# Mutating a Minibinder Against an Anti-Sigma Factor Antagonist

The target was an anti-sigma factor antagonist from Actinomycetes, or possibly one domain of it.

Target sequence: MTDSDLHLDIVETRGPLAVAAVRGEMDLHTTADFYPRATALIDDHPHVILDLSGITFCDSSGLNTLLRLRRHADENGGRLTLAAPTDRVMHILRLTGIDTVFPLYADVTEARAAQPPRPS

Starting binder sequence: QNEEVIALMKAFIEYTDLDSEEYKKAEKLQKAFQAGNIPLVEKLIEEGEDDPNLKDVYIFFRAAAKNQ

Co-folded model of the target and the binder:
Amino acid sequence: MTDSDLHLDIVETRGPLAVAAVRGEMDLHTTADFYPRATALIDDHPHVILDLSGITFCDSSGLNTLLRLRRHADENGGRLTLAAPTDRVMHILRLTGIDTVFPLYADVTEARAAQPPRPS
Amino acid sequence: QNEEVIALMKAFIEYTDLDSEEYKKAEKLQKAFQAGNIPLVEKLIEEGEDDPNLKDVYIFFRAAAKNQ
Repeated sequence: MTDSDLHLDIVETRGPLAVAAVRGEMDLHTTADFYPRATALIDDHPHVILDLSGITFCDSSGLNTLLRLRRHADENGGRLTLAAPTDRVMHILRLTGIDTVFPLYADVTEARAAQPPRPS
Repeated sequence: QNEEVIALMKAFIEYTDLDSEEYKKAEKLQKAFQAGNIPLVEKLIEEGEDDPNLKDVYIFFRAAAKNQ
């Protein structure tokens, strides 16, 4: 029953920034286990880019989870950025207006370019 | 208002861990939105307490109201 789990794969870390790929379905069966893994990442890297290209479904529990993570990143002095939503995910984000609540980019490259400069 | 958005709002409230008083506030907000009364939605959010459990509910409803 857990073969439809929501997977979080860290692609890159660079100081306070992490890029993570998320794959699967964001729904009431997957988000409870996903949330603590994502908050642990944000605790270590307050600026997170979530690559949503592998997300095939997102409902209200998924939207709820994204907003909770957004607040967690803000509370840690960082920011949660969304990248590469599928057409299905983009539809629900636009339908609800939640696309305006996040920094949102068509791909990870654009999301990376929008991050604050590296401290030197 | 859009029936798909209303269904998402109801489900969003259900998945938020709200006590009975918080749930009543969220439900009043949902009903105002369902009635198309966007000014009332904004007023209810402005009058709301700074309750961490309701912050994400208010963000969701404000986003949906501005999207109208």

All structures and binding changes described here were predicted by computation, not observed in experiments.

## Mutant 1: P52A + D56S

In binder helix 4, P52 grazed target R71, while D56 formed a salt bridge with that arginine and lay against target L67 and R68. The double mutant ranked far lower than the starting design, which remained the reference. No bound arrangement could be modelled reliably. Serine may have been too short to replace the packing of aspartate, although the two mutations were not separated.

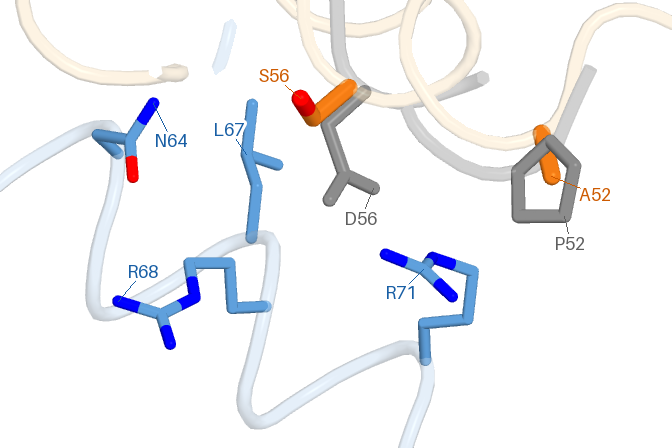
P52A + D56S overlaid on the reference pose near target L67, R68 and R71, with old side chains in gray, new ones in orange and target residues in blue. These views use one predicted model apiece and draw its polar contacts as dashes; the text follows the consensus of the predictions, so the two can differ.

## Mutant 2: P52V

Binder P52, with its marginal contact to target R71, was changed alone to valine. The mutation was predicted to be tolerated, without benefit, and was not kept. Valine found no lasting partner, while binder Y15 exchanged packing against target S60 for a hydrogen bond to target T31. The proline side chain apparently contributed little.

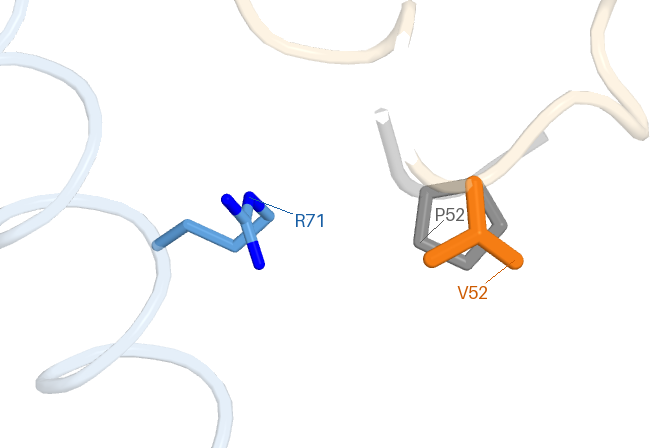
P52V beside target R71.

## Mutant 3: F60D

Aspartate replaced binder F60, a helix 4 residue resting on target T96. This was predicted to impair binding severely, and no dependable complex emerged. A likely reason was that a short, charged side chain gave up hydrophobic contact and was costly to remove from water.

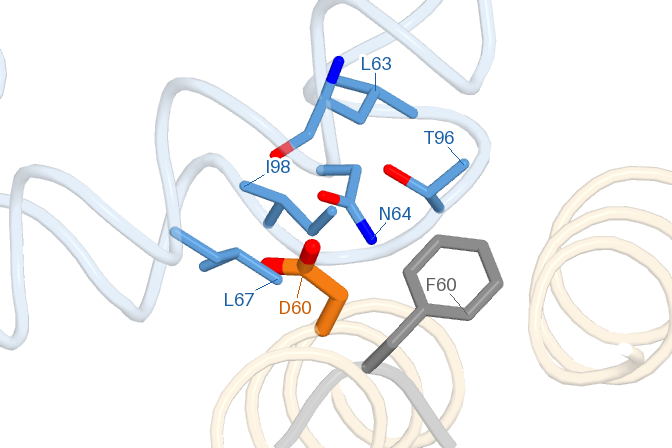
F60D superimposed on the reference pose, among target L63, L67, T96 and I98.

## Mutant 4: E4Y + D56A

Binder E4, in helix 1, lay against target L95, and binder D56 engaged target L67, R68 and R71. With tyrosine and alanine in their places, the mutant ranked far lower and could not be placed on the target with confidence. As in mutant 1, shortening residue 56 was a possible cause, but the bulky tyrosine could also have contributed.

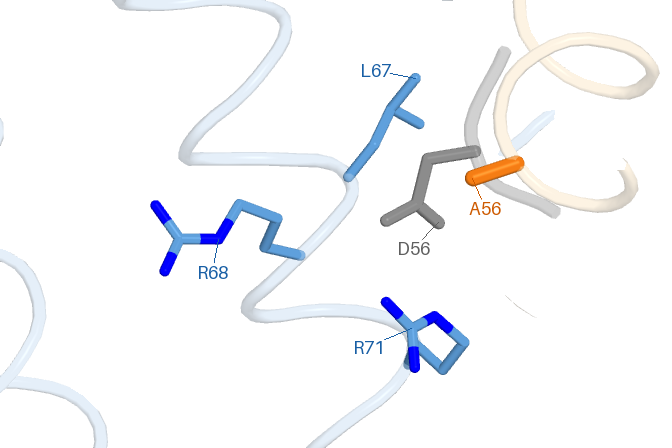
D56A overlaid on the reference pose, with target L67, R68 and R71.

## Mutant 5: Y15F + K55Y + A64D

Binder Y15 touched target L28, S60 and S61, binder K55 leaned on target R71, and binder A64 shared a backbone-to-backbone hydrogen bond with target T96. Changing all three was predicted to be highly damaging, and the binding geometry became uncertain. Aspartate was a plausible culprit, since it put a charge where the two backbones met, but its effect was not isolated.

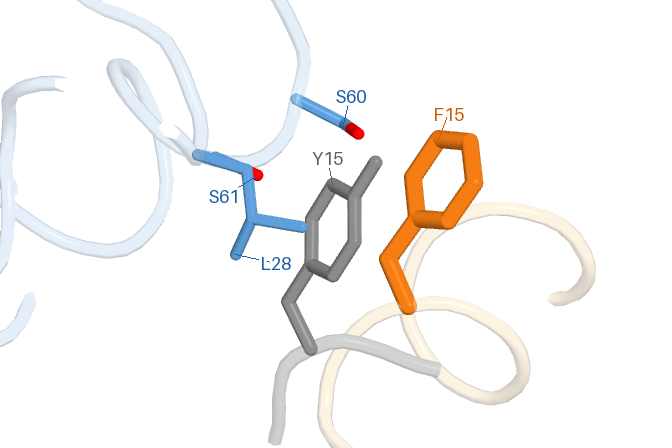
Y15F near target L28, S60 and S61.

## Mutant 6: V5L

In binder helix 1, V5 contacted target L95. Lengthening it to leucine was predicted to improve binding, and this mutant became the reference. Leucine kept that contact and also reached target T96, probably filling space that valine had left open. Elsewhere, binder E4 gained a hydrogen bond to target H91, and binder Y15 gained one to target T31 while leaving target S60.

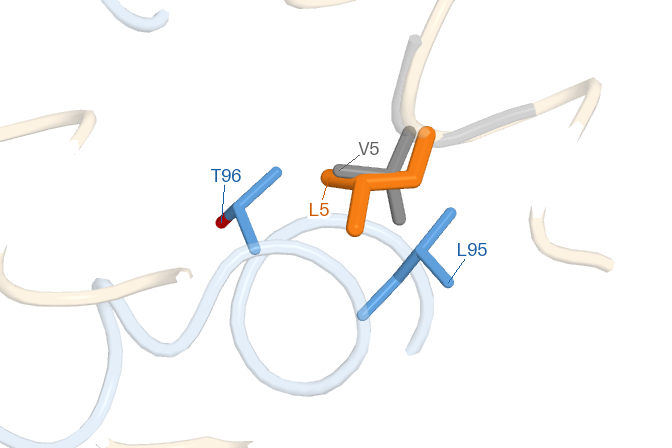
V5L with target L95 and T96.

## Mutant 7: F60Y

In the new reference, binder F60 sat against target T96 and I98. Tyrosine added a single hydroxyl group, and the mutant ranked far lower. The ring retained both partners and reached target L67, but binder I59 lost its own contact with that leucine. Together with F60D, this suggested that the site disfavored polar groups.

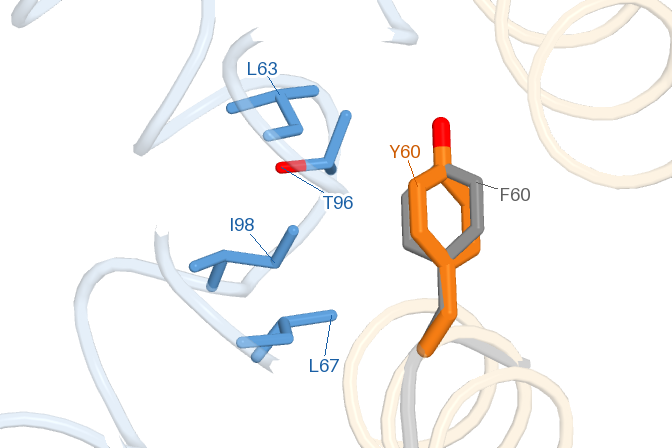
F60Y among target L63, L67, T96 and I98.

## Mutant 8: E4R + L8H + P52L

Binder E4 hydrogen-bonded to target H91 and touched target L95. Binder L8 met target I92 and had a backbone hydrogen bond to target S60, while binder P52 skimmed target R71. The combination was predicted to impair binding greatly and gave no credible bound structure. Charge reversal at position 4 or a polar ring at position 8 might have disrupted the packing of helix 1.

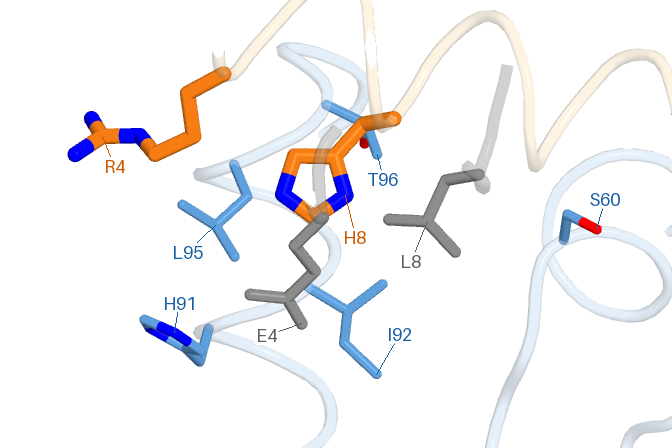
E4R + L8H near target S60, H91, I92 and L95.

## Mutant 9: I59F

Binder I59, in helix 4, nestled against target L67 and V101. Phenylalanine here was predicted to be strongly damaging. It kept both contacts and added target R70, and binder F60 reached target L67. However, binder D56 lost target L67 and binder A63 lost target G97, suggesting that the larger ring disturbed the seating of the helix.

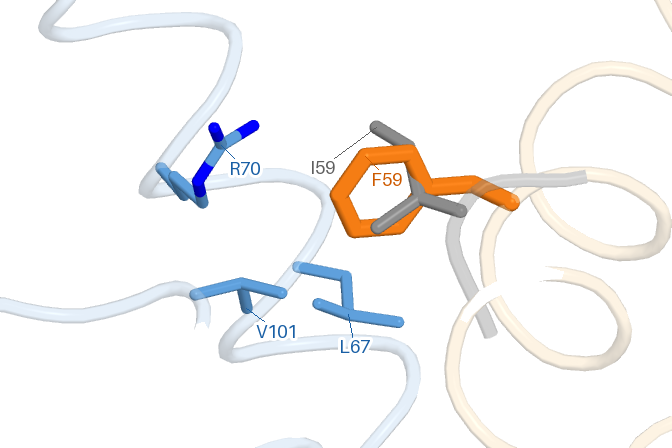
I59F with target L67, R70 and V101.

## Mutant 10: K55F + F60L + N67R

Binder K55 contacted target R71, and binder F60 contacted target T96 and I98. Binder N67 lay on target G97 and hydrogen-bonded to the backbone of target R94 and L95. The triple mutant ranked about level with the reference and was not retained.

Binder F55 and L60 preserved the old contacts, consistent with position 60 needing hydrophobicity more than aromaticity. Binder R67 kept only the bond to target R94 but added a salt bridge to target D99, and binder L8 gained packing against target S60. Gains and losses may have cancelled.

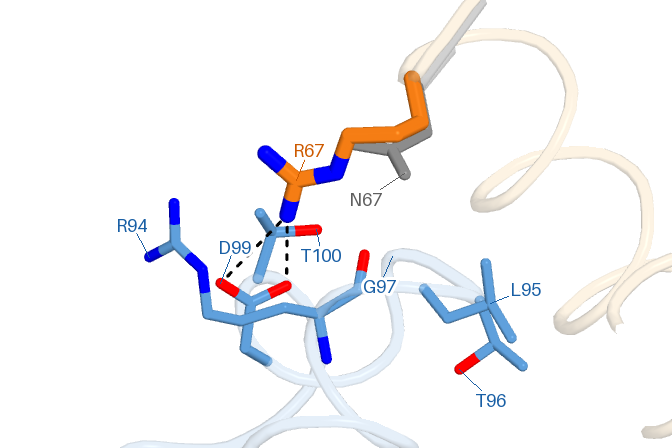
N67R near target R94, L95, G97 and D99.

## Mutant 11: F12S

Binder F12 projected from helix 1 onto target L63, N64 and L67. The serine mutant ranked far lower, with no well-defined docking position. A small polar side chain presumably could not cover the largely hydrophobic surface that the ring had buried.

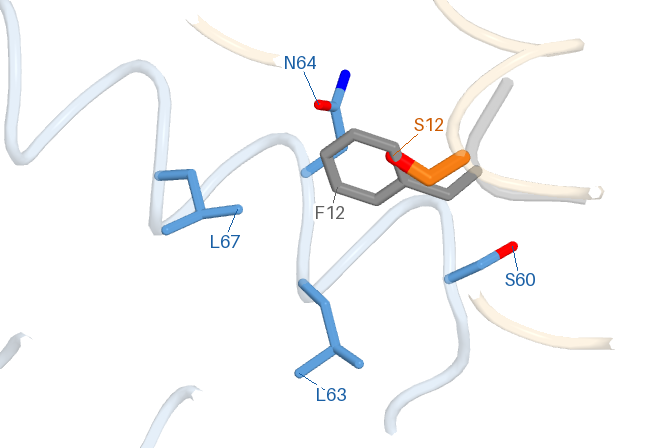
F12S facing target S60, L63, N64 and L67.

## Mutant 12: L8F + P52R + N67L

Binder L8 contacted target S60 and I92, binder P52 brushed target R71, and binder N67 hydrogen-bonded to the target backbone at R94 and L95. Together, their replacements were predicted to impair binding markedly.

Binder F8 spread across target D59, S60, L63, I92, L95 and T96. Binder R52 formed a salt bridge with target E75 but approached the like charge of target R71. Binder L67 touched target T96 and G97 without the former hydrogen bonds. Lost bonds, repulsion or crowding may have outweighed the added contacts.

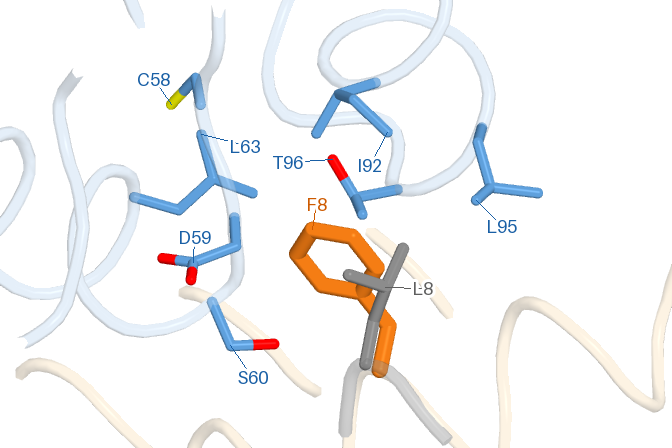
L8F among target D59, S60, L63, I92, L95 and T96.

## Mutant 13: P52K + A63S

Binder P52 lay just within reach of target R71, and binder A63 rested on target G97. Substituting lysine and serine was predicted to be very damaging, and no trustworthy complex was obtained. The lysine might have been repelled by the arginine, or the serine hydroxyl might have fitted poorly against the target loop.

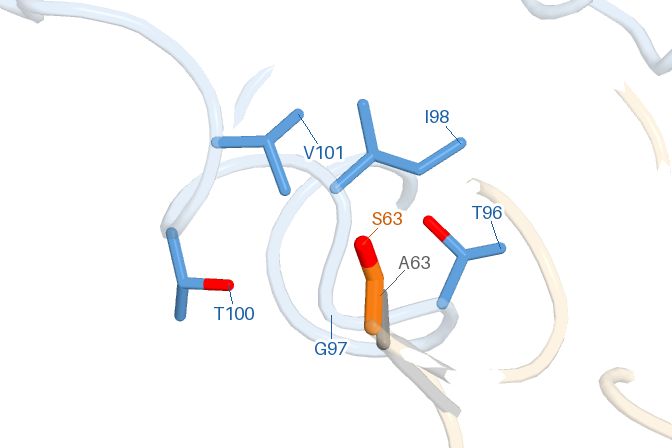
A63S beside target T96, G97, I98 and V101.

## Mutant 14: Y15A + K55Y

Binder Y15 touched target L28, S61 and N64 and hydrogen-bonded to target T31, while binder K55 lay along target R71. This mutant ranked higher and became the reference, adding both mutations to V5L.

Binder A15 retained only target N64, binder Y55 still met target R71, and binder F60 gained target L67. Tyrosine may have suited the arginine better than a positive lysine did, though neither mutation could be credited alone. The presence of K55Y here also made it a less likely cause of the drop in mutant 5.

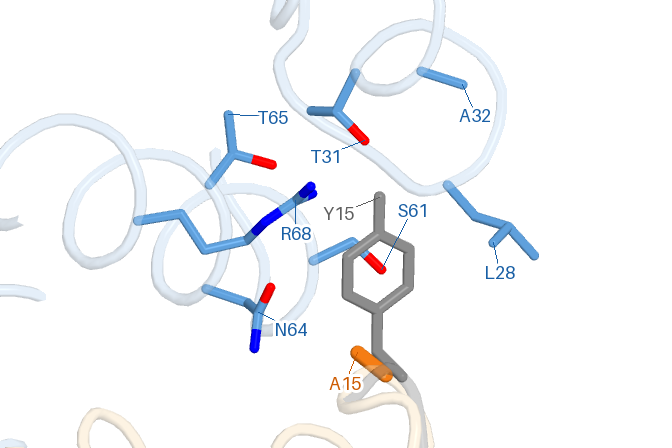
Y15A with target L28, T31, S61 and N64.

## Mutant 15: A63G

Binder A63, which contacted target G97, was shortened to glycine. A large impairment of binding was predicted. Glycine made only glancing contact with target T96 and G97, and binder N67 lost its packing against the latter. The alanine methyl group probably filled a small gap, and it may also have stabilized helix 4.

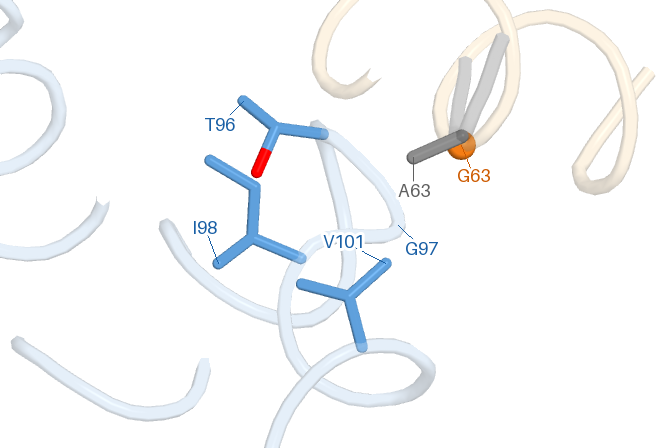
A63G near target T96, G97, I98 and V101.

## Mutant 16: L8V + A11G + D56N

Binder L8 had a backbone hydrogen bond to target S60, which binder A11 grazed. Binder D56 touched target L67 and formed the salt bridge with target R71. The combination was predicted to be advantageous, and all three mutations entered the reference.

Binder V8 fitted against target S60 and I92, binder G11 remained marginal, and binder N56 kept target L67 without the salt bridge. Binder E4 gained packing against target H91 and binder F12 a backbone hydrogen bond to target N64, while binder F60 lost target L67. Smaller side chains may have let helix 1 settle closer. Individual contributions were unresolved, but the salt bridge appeared dispensable here.

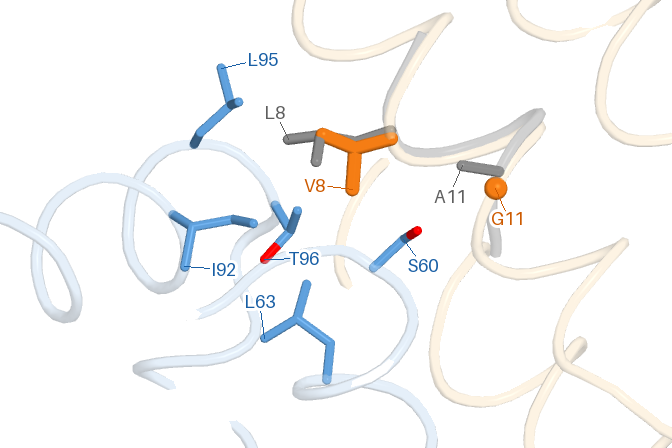
L8V + A11G near target S60, L63 and I92.

## Mutant 17: A15V + P52M + A63P

Binder A15 touched target N64, binder P52 now had a backbone hydrogen bond to target R71, and binder A63 sat on target G97. The mutant ranked far below the reference, and its placement on the target was unresolved. Proline, lacking an amide hydrogen, could have distorted helix 4, although the other mutations could not be excluded.

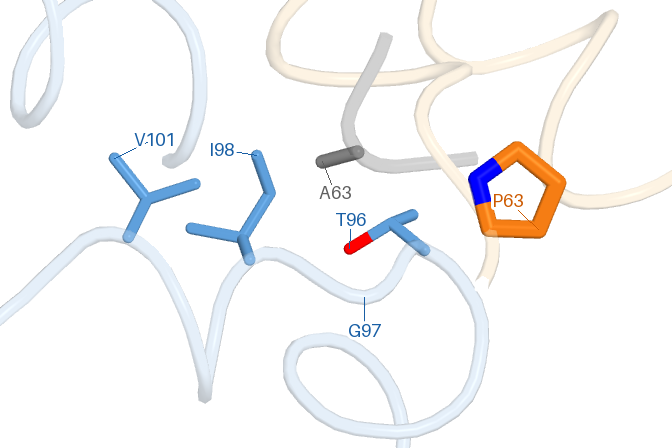
A63P superimposed on the reference pose, beside target T96, G97, I98 and V101.

## Mutant 18: F60Q + A63I

Binder F60 and A63 together covered target T96, G97 and I98. Replacing them with glutamine and isoleucine was predicted to be severely damaging, so the reference stood. No reliable complex was modelled. Added polarity at position 60 and excess bulk at position 63 were both plausible causes.

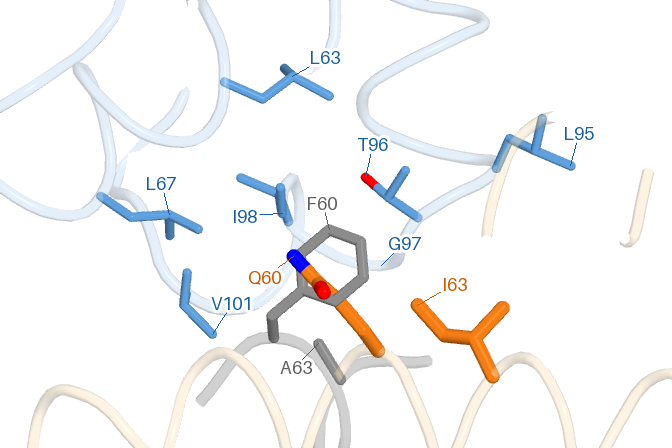
F60Q + A63I among target L67, T96, G97, I98 and V101.

## What the Predictions Favored

The best design was mutant 16, carrying V5L + L8V + A11G + Y15A + K55Y + D56N. It ranked far higher than the starting design, and its interface was predicted with confidence.

Final binder sequence: QNEELIAVMKGFIEATDLDSEEYKKAEKLQKAFQAGNIPLVEKLIEEGEDDPNLYNVYIFFRAAAKNQ

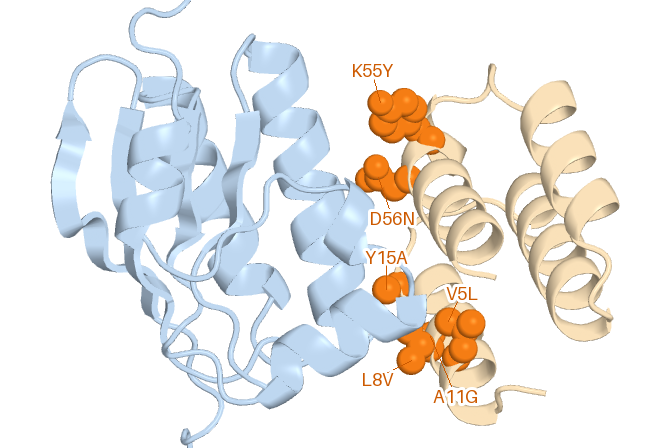
The whole final complex, with the target in pale blue, the binder in pale orange and side chains that differ from the start as orange spheres.

The predictions favored closely fitted hydrophobic side chains on two binder helices. On helix 1, these were leucine at position 5 against target L95 and T96, a compact aliphatic residue at 8 against target I92, and phenylalanine at 12 over target L63, N64 and L67. On helix 4, they were isoleucine at 59 against target L67 and V101, a nonpolar residue at 60 against target T96 and I98, and alanine at 63 against target G97.

Hydrogen bonds bordered this core, from binder E4 to target H91, binder T16 to target N64, and binder A64 and N67 to the target backbone at residues 94 to 96. The best design had neutral tyrosine and asparagine at positions 55 and 56, and needed neither a salt bridge to target R71 nor a large residue at binder position 15.

The clearest changes to avoid in the binder were a small polar residue at 12, an aromatic ring at 59, polar groups at 60 and glycine at 63. Combined mutations also cautioned, less conclusively, against alanine or serine at 56, larger residues at 63, a charge at 64 and loss of hydrogen bonding at 67. Overall, the predictions favored side chains of matching size and polarity over those that simply touched more of the target.